The target is the rod shape-determining protein RodA from Neisseria, possibly a single domain of it.

Target sequence: MLIEENTATAATAITAYHQGVIEAGGEMWTQPIVLKSDTITLMADKKPLELHTGDFFQTASDEVLPEVIIVGTGAKQEFIHPKIIAEAASRGVGLECMNTASACRTLVLLQGEGRSVWAWLWP

Starting nanobody, numbered sequentially along the chain: EVQLVESGGGLVQPGRSLTLSCAASGFFVSTYVMGWYRQAPGKQRELVAAIQGDMTSYADSVKGRFTISRDNAKNSIYLQMNSLRPEDTALYYCAAIKLLPRGTTYWGQGTQVTVSS

Predicted starting complex, target first:
């Protein structure tokens, strides 16, 4: 049986994760990254608690928002400010933090279901 | 069934304090992101405070004056409002935030706070 690639593009497809390294978009990433739409970009050098709502959402944008944002905080789960999660929910966006291994699995699963998902990942 | 019931609103003078309560049923407040929102006439509903686990966050306009807290035994959250100003006049809502499968907010019916001399 041929298993077709889901909505994930080659540019944002996660193909492997092991501690400290994310393989995505045909590249190996050892720095924090943002996966959204069809792009992978380097994240500013921030810890999860240094994130603000503006890191996820642009004020004056015609950007189509995802159904879900996944935050993978590295080897162990860390937290972000709960107001960020609340403000995402006000926009109809579910935002969840987990360790990066779980985040990569969840991202692949959601993309396989055809869901619109963005990710902020610490390797 | 998720239910949220706010209480403690009223008419108060500027500079006074008021405590809002929100009793939850159908879920445990300790396992959700919980928040207080407010809506003034002619304005959009805005987040005032949120709590998840031991983490709290506040809108800038209330930071230092308002405190959100949780009592797991009573399955309730609270909003302590100090140094109230006329600009704090609004309908205050308790909220429980479900993260997956997509962000969904469950609302109470609201409790009115009016700050007026």
């Amino acid at each position: 049986m041929l298993i077709e690639e889901n909505t994930a593009t080659a540019a944002t497809a996660i193909t492997a994760y092991h501690q400290g390294v994310i393989e995505a978009g045909g590249e190996m990433w050892t720095q924090p990254i943002v996966l959204k739409s069809d792009t992978i970009t380097l994240m500013a050098d921030k810890k999860p608690l240094e994130l603000h709502t503006g890191d996820f959402f642009q004020t004056a944008s015609d950007e189509v928002l995802p159904e879900v944002i996944i935050v993978g905080t590295g080897a162990k789960q860390e937290f972000i400010h709960p107001k960020i999660i609340a403000e995402a929910a006000s926009r109809g966006v579910g935002l969840e933090c987990m360790n990066t291994a779980s985040a990569c699995r969840t991202l692949v699963l959601l993309q396989g279901e055809g869901r619109s998902v963005w990710a902020w990942l610490w390797p | 069934e998720v239910q949220l019931v706010e209480s403690g609103g009223g008419l108060v003078q500027p500079g006074r304090s008021l405590t809002l309560s929100c009793a939850a049923s159908g879920f445990f407040v300790s396992t959700y992101v919980m928040g207080w929102y407010r809506q003034a006439p002619g304005k959009q509903r805005e987040l005032v405070a949120a709590i998840q686990g031991d983490m709290t966050s506040y809108a800038d306009s209330v930071k230092g004056r308002f405190t959100i807290s949780r009592d797991n035994a009573k399955n309730s959250i609270y909003l302590q409002m100090n140094s109230l100003r006329p600009e704090d006049t609004a309908l205050y809502y308790c909220a429980a935030i479900k993260l997956l499968p997509r962000g969904t907010t469950y609302w109470g019916q609201g409790t009115q706070v009016t700050v007026s001399s």

All structures and binding effects described here are computed predictions, and none is a measurement.

## Design 1: position 99

The CDR3 swap p.Leu99Trp ranks about level with the starting nanobody, which remains the template, the best design so far. Leucine rests against target Ile85, whereas tryptophan lies against target Gly94 and Glu96 and hydrogen-bonds to the latter. The gains and the loss seem to cancel.

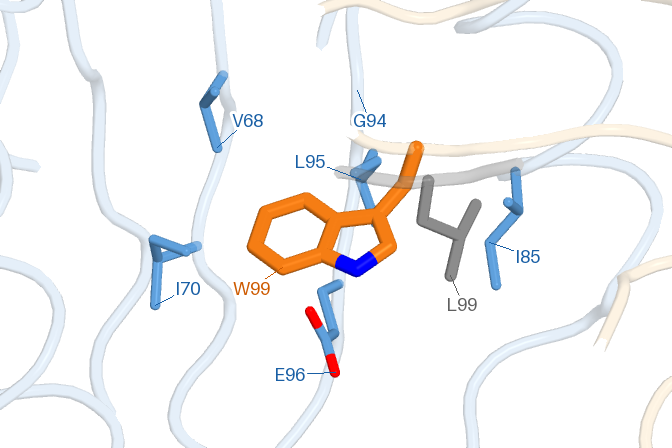
The swap p.Leu99Trp near target Ile85, Gly94 and Glu96, with the old side chain gray, the new one orange and target residues blue. Dashes in these pictures mark polar contacts in a single prediction; the text counts only contacts that most of the models share.

## Design 2: position 50

With p.Ala50Trp in CDR2, the design ranks far worse than the template. Alanine sits against target Pro82, and the variant has no reliable pose to inspect. The indole ring is probably too large for the space a methyl group fills.

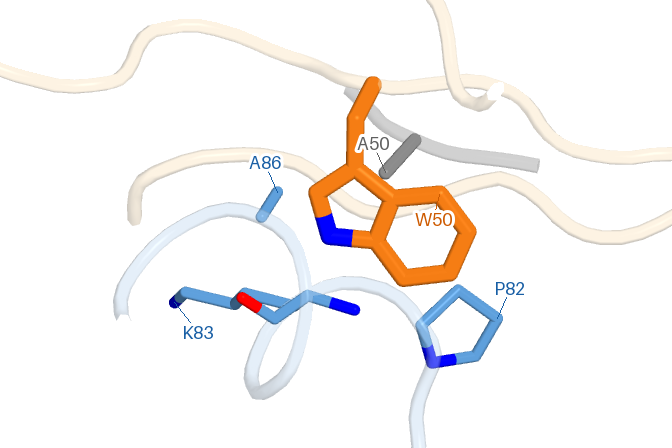
The swap p.Ala50Trp with target Pro82, Lys83 and Ala86.

## Design 3: position 57

Also in CDR2, p.Ser57Tyr comes out far behind in the prediction. Serine touches target Pro82 and Lys83 and hydrogen-bonds to the Lys83 backbone. The variant cannot be placed with confidence, so loss of that short-range bond is only a plausible explanation.

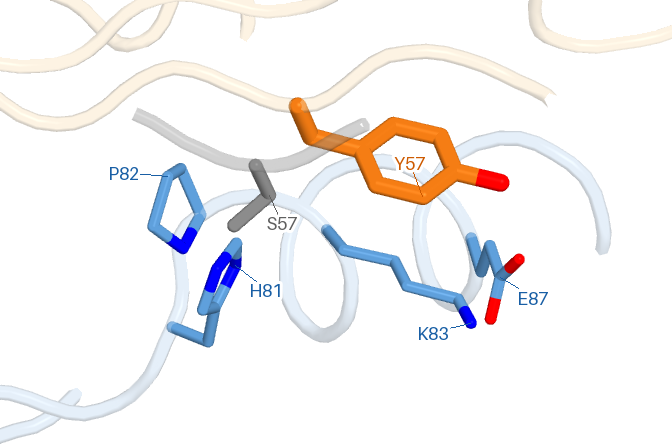
The swap p.Ser57Tyr with target His81, Pro82, Lys83 and Glu87.

## Design 4: position 103

The CDR3 swap p.Gly103Val makes the modelled interaction much stronger, and this design becomes the template. Glycine only grazes target Ala89, Gly92, Val93 and Gly94, while valine settles against them, probably filling a shallow gap with its branched, nonpolar side chain. Nearby, binder Leu99 gains contact with target Glu96, and binder Leu100 leaves target Val68.

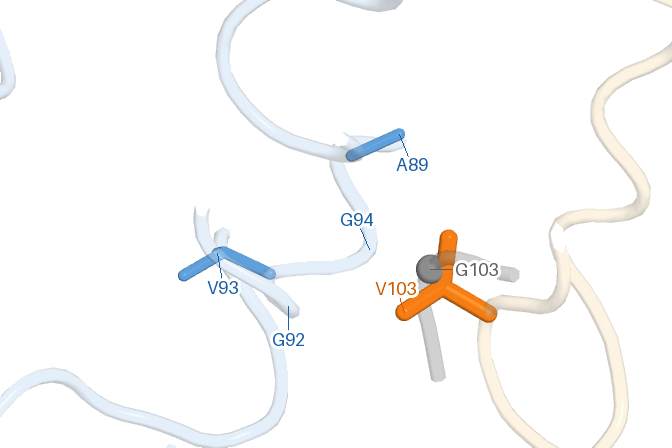
The swap p.Gly103Val with target Ala89, Gly92, Val93 and Gly94.

## Design 5: position 57

On the template carrying Val103, p.Ser57Tyr again ranks far worse. It removes the serine that bonds to the backbone of target Lys83, and no trustworthy pose emerges. The improved CDR3 apparently cannot compensate.

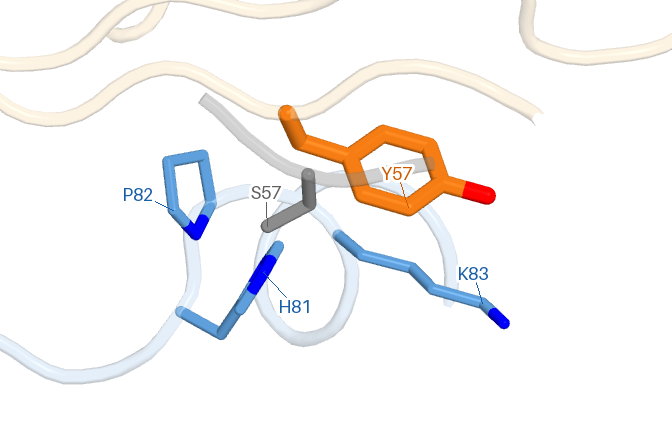
The swap p.Ser57Tyr with target His81, Pro82 and Lys83.

## Design 6: position 105

The modelled interaction gets much weaker with p.Thr105Pro in CDR3. Threonine only brushes target Ala89 and proline makes no lasting target contact, so the contacts do not explain so large a drop. Proline restricts the backbone and lacks an amide hydrogen, which may disturb the loop's shape.

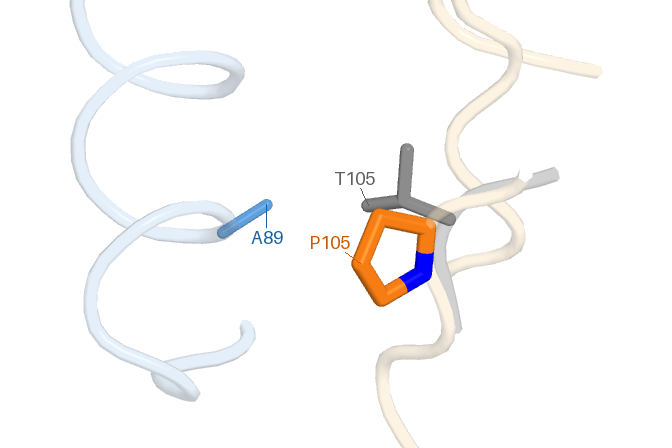
The swap p.Thr105Pro with target Ala89.

## Design 7: positions 56 and 101

The pair p.Thr56Ala/p.Pro101Tyr comes out ahead in the prediction, and both swaps enter the template. In CDR2, residue 56 hardly reaches target Pro82 either way. In CDR3, Tyr101 keeps proline's backbone hydrogen bond to target Arg115, adds one to target Glu96, and lies against target Ile70, Glu96, Thr106 and Leu110.

Among other shifts, binder Met55 reaches target Leu49, and binder Leu99 leaves target Ile85. An aromatic ring covering a largely nonpolar patch is the likelier source of the gain, but neither swap is tested alone.

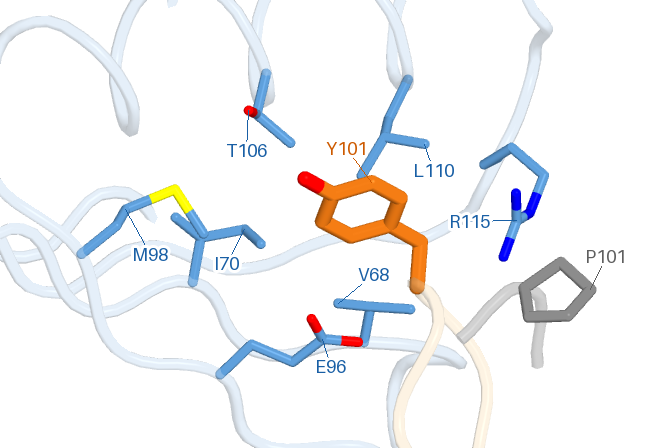
The swap p.Pro101Tyr with target Ile70, Glu96, Thr106, Leu110 and Arg115, the old binder overlaid on the new pose.

## Design 8: position 102

With p.Arg102Gly in CDR3, the design ranks better and becomes the template. Arginine forms a salt bridge with target Glu67 in the starting nanobody, but by design 7 it sits near the positively charged target Arg115. Glycine only skims this area, and binder Leu99 regains target Ile85. Relief of charge repulsion and a freer backbone may both contribute.

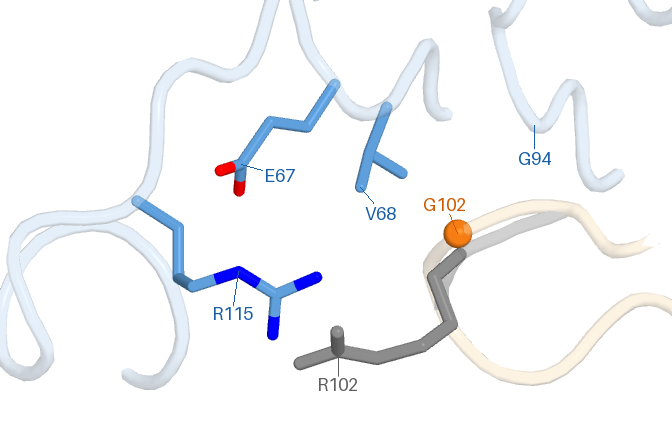
The swap p.Arg102Gly with target Glu67, Val68, Gly94 and Arg115.

## Design 9: positions 51 and 57

The CDR2 pair p.Ile51Val/p.Ser57Tyr falls far behind in the prediction. Residue 51 loses its faint touch on target Pro82, and Tyr57 meets target Lys83 without serine's hydrogen bond. Binder Tyr37, Leu47 and Ala50 also lose interactions with target Ala86, Glu87 and Pro82, respectively. Tyrosine's earlier results make it the main suspect.

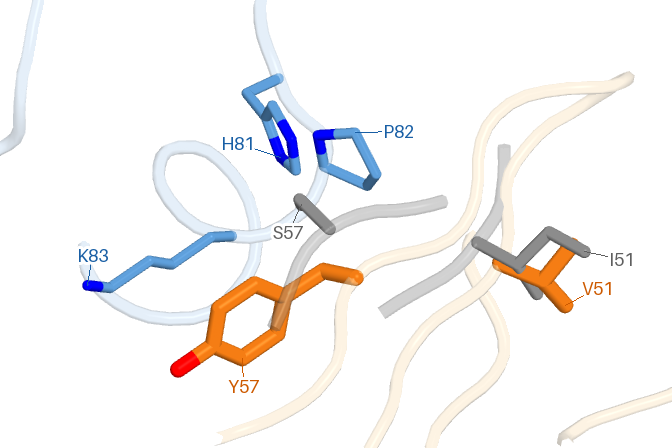
The swaps p.Ile51Val/p.Ser57Tyr with target His81, Pro82 and Lys83.

## Design 10: position 100

The CDR3 swap p.Leu100Ala leaves the modelled interaction essentially unchanged and is not kept. Both residues hydrogen-bond to target Glu96 through their backbone, which suggests that the leucine side chain adds little.

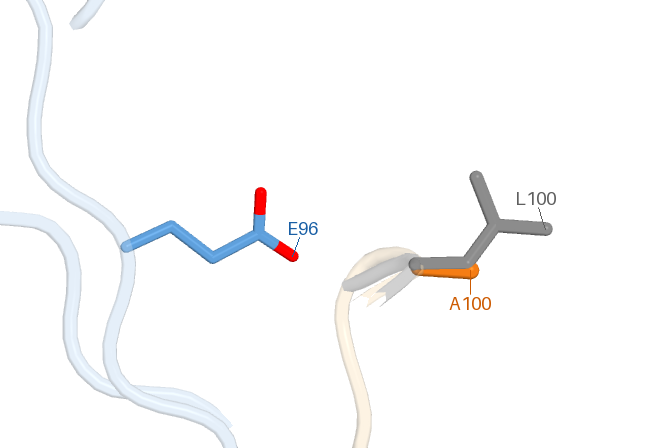
The swap p.Leu100Ala with target Glu96.

## Design 11: position 57

With p.Ser57Trp, the modelled interaction gets weaker. Tryptophan still leans on target Lys83 but makes no bond to its backbone. Binder Tyr37 loses its hydrogen bond to target Ala86, while binder Leu47 and Gln52 come away from target Glu87 and Pro82. The larger residue seems to unsettle the fit along this target helix.

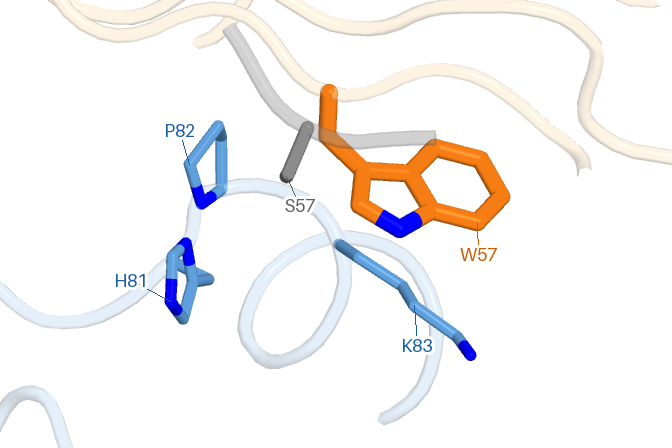
The swap p.Ser57Trp with target His81, Pro82 and Lys83.

## Design 12: positions 57 and 58

The CDR2 pair p.Ser57Trp/p.Tyr58Asp ranks worse than the template. Both positions lose their hydrogen bonds to target Lys83, and aspartate finds no stable target partner despite its complementary charge. Binder Lys63 no longer sits near that lysine, but any relief of repulsion appears insufficient.

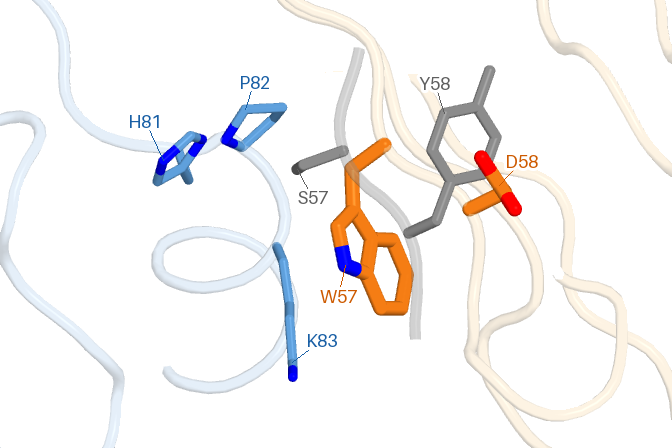
The swaps p.Ser57Trp/p.Tyr58Asp with target His81, Pro82 and Lys83.

## Design 13: position 103

The swap p.Val103Trp comes out far behind in the prediction. Tryptophan keeps target Gly94 but trades target Ala89, Gly92 and Val93 for Val68 and a hydrogen bond to Glu96. Binder Leu99 loses target Ile85 and Gly94, and binder Tyr101 loses its backbone bond to Glu96. The ring probably outgrows valine's niche and displaces its CDR3 neighbours.

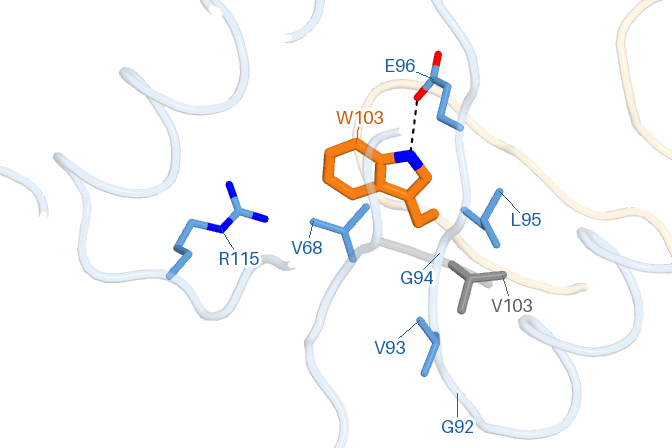
The swap p.Val103Trp with target Val68, Gly92, Val93, Gly94 and Glu96.

## Design 14: position 105

With p.Thr105Ile, the ranking holds about steady and the template stays. Isoleucine makes fuller contact with target Ala89 than threonine does, but this extra nonpolar contact brings no clear predicted benefit.

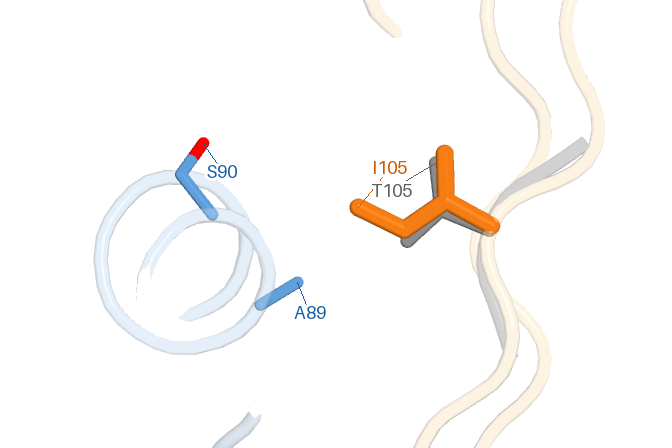
The swap p.Thr105Ile with target Ala89 and Ser90.

## Design 15: positions 52 and 97

The pair p.Gln52Ile/p.Ile97Val weakens the modelled interaction. In CDR2, isoleucine meets target Pro82 as glutamine does. In CDR3, the shorter valine keeps target Ala89 but no longer reaches Ala86. That gap could explain the loss, though the swaps' effects cannot be separated.

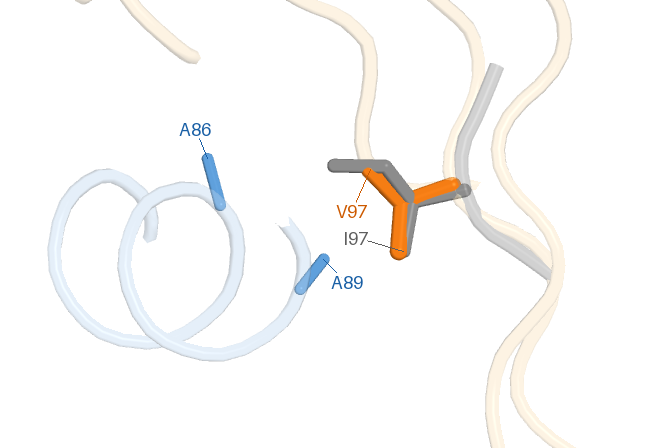
The swap p.Ile97Val with target Ala86 and Ala89.

## Design 16: position 102

The design with p.Gly102His ranks worse. Glycine lightly touches target Glu67, Val68, Gly94, Glu96 and Arg115, and histidine grazes only Glu96 and Arg115. Such faint contacts explain little. Since arginine also trails glycine, small size or backbone freedom may matter here beyond charge.

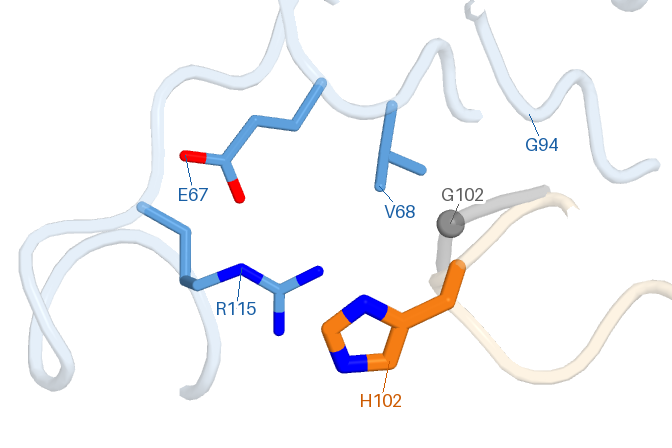
The swap p.Gly102His with target Glu67, Val68, Gly94 and Arg115.

## Design 17: position 57

The prediction puts p.Ser57Gln behind the template. Glutamine touches target His81 and Lys83 but lacks serine's bond to the Lys83 backbone, and binder Tyr37, Leu47 and Gln52 lose the same interactions as in design 11. Polarity alone seems insufficient when the side chain is longer.

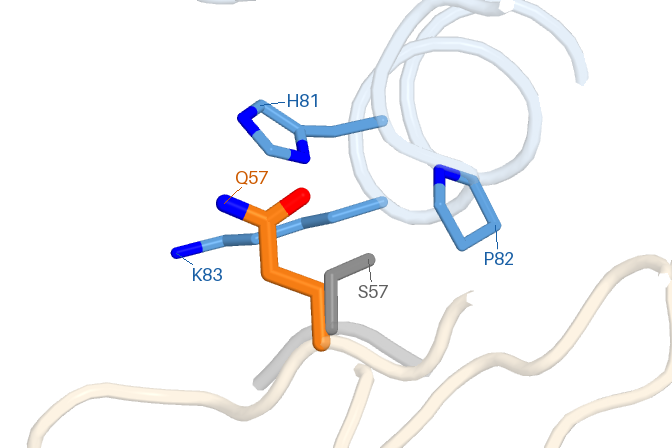
The swap p.Ser57Gln with target His81, Pro82 and Lys83.

## Design 18: position 51

The CDR2 swap p.Ile51Leu roughly ties with the template and is not carried forward. Either isomer makes only glancing contact with target Pro82, consistent with a minor role at the interface.

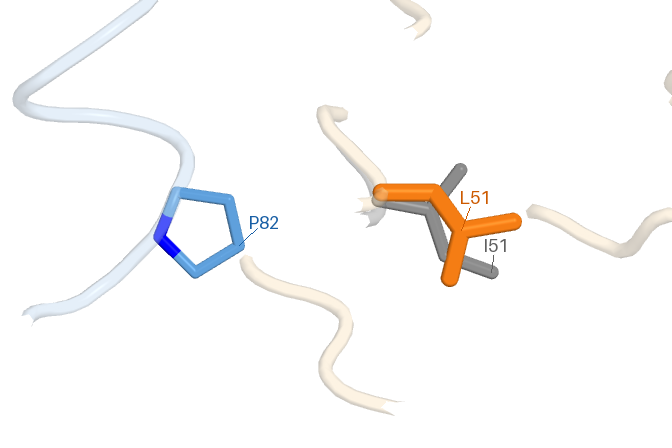
The swap p.Ile51Leu with target Pro82.

## What the predictions favor

The best overall is design 8, which carries p.Thr56Ala/p.Pro101Tyr/p.Arg102Gly/p.Gly103Val. It ranks far better than the starting nanobody, and its interface is predicted with confidence.

Final sequence: EVQLVESGGGLVQPGRSLTLSCAASGFFVSTYVMGWYRQAPGKQRELVAAIQGDMASYADSVKGRFTISRDNAKNSIYLQMNSLRPEDTALYYCAAIKLLYGVTTYWGQGTQVTVSS

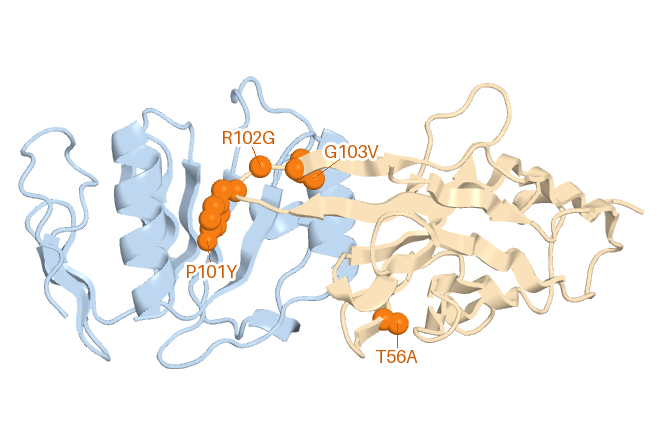
The whole final complex, with the target pale blue, the binder pale orange and side chains that differ from the start as orange spheres.

The predictions favor a binder that covers two neighbouring surfaces. On the target helix from Pro82 to Ser90, binder Val33, Leu47, Ala50, Gln52, Met55 and Ile97 supply close, mostly nonpolar contact. Hydrogen bonds come from binder Tyr37, Ser57 and the Tyr58 backbone. Small residues are preferred at binder positions 50 and 57, and serine at 57 outranks every replacement tried.

Around the target strand from Gly94 to Glu96, the favored CDR3 has Leu99 bridging to the helix and backbone hydrogen bonds from positions 100 and 101. It places an aromatic Tyr101 against target Ile70 and Leu110, although that residue's benefit is seen only together with Ala56. Glycine is preferred at 102, and a compact, nonpolar valine at 103.

The binder tolerates Leu51, Ala100 and Ile105 without clear gain. The predictions argue against bulk at 50, 57 and 103, arginine or histidine at 102, proline at 105, and Ile52 combined with Val97.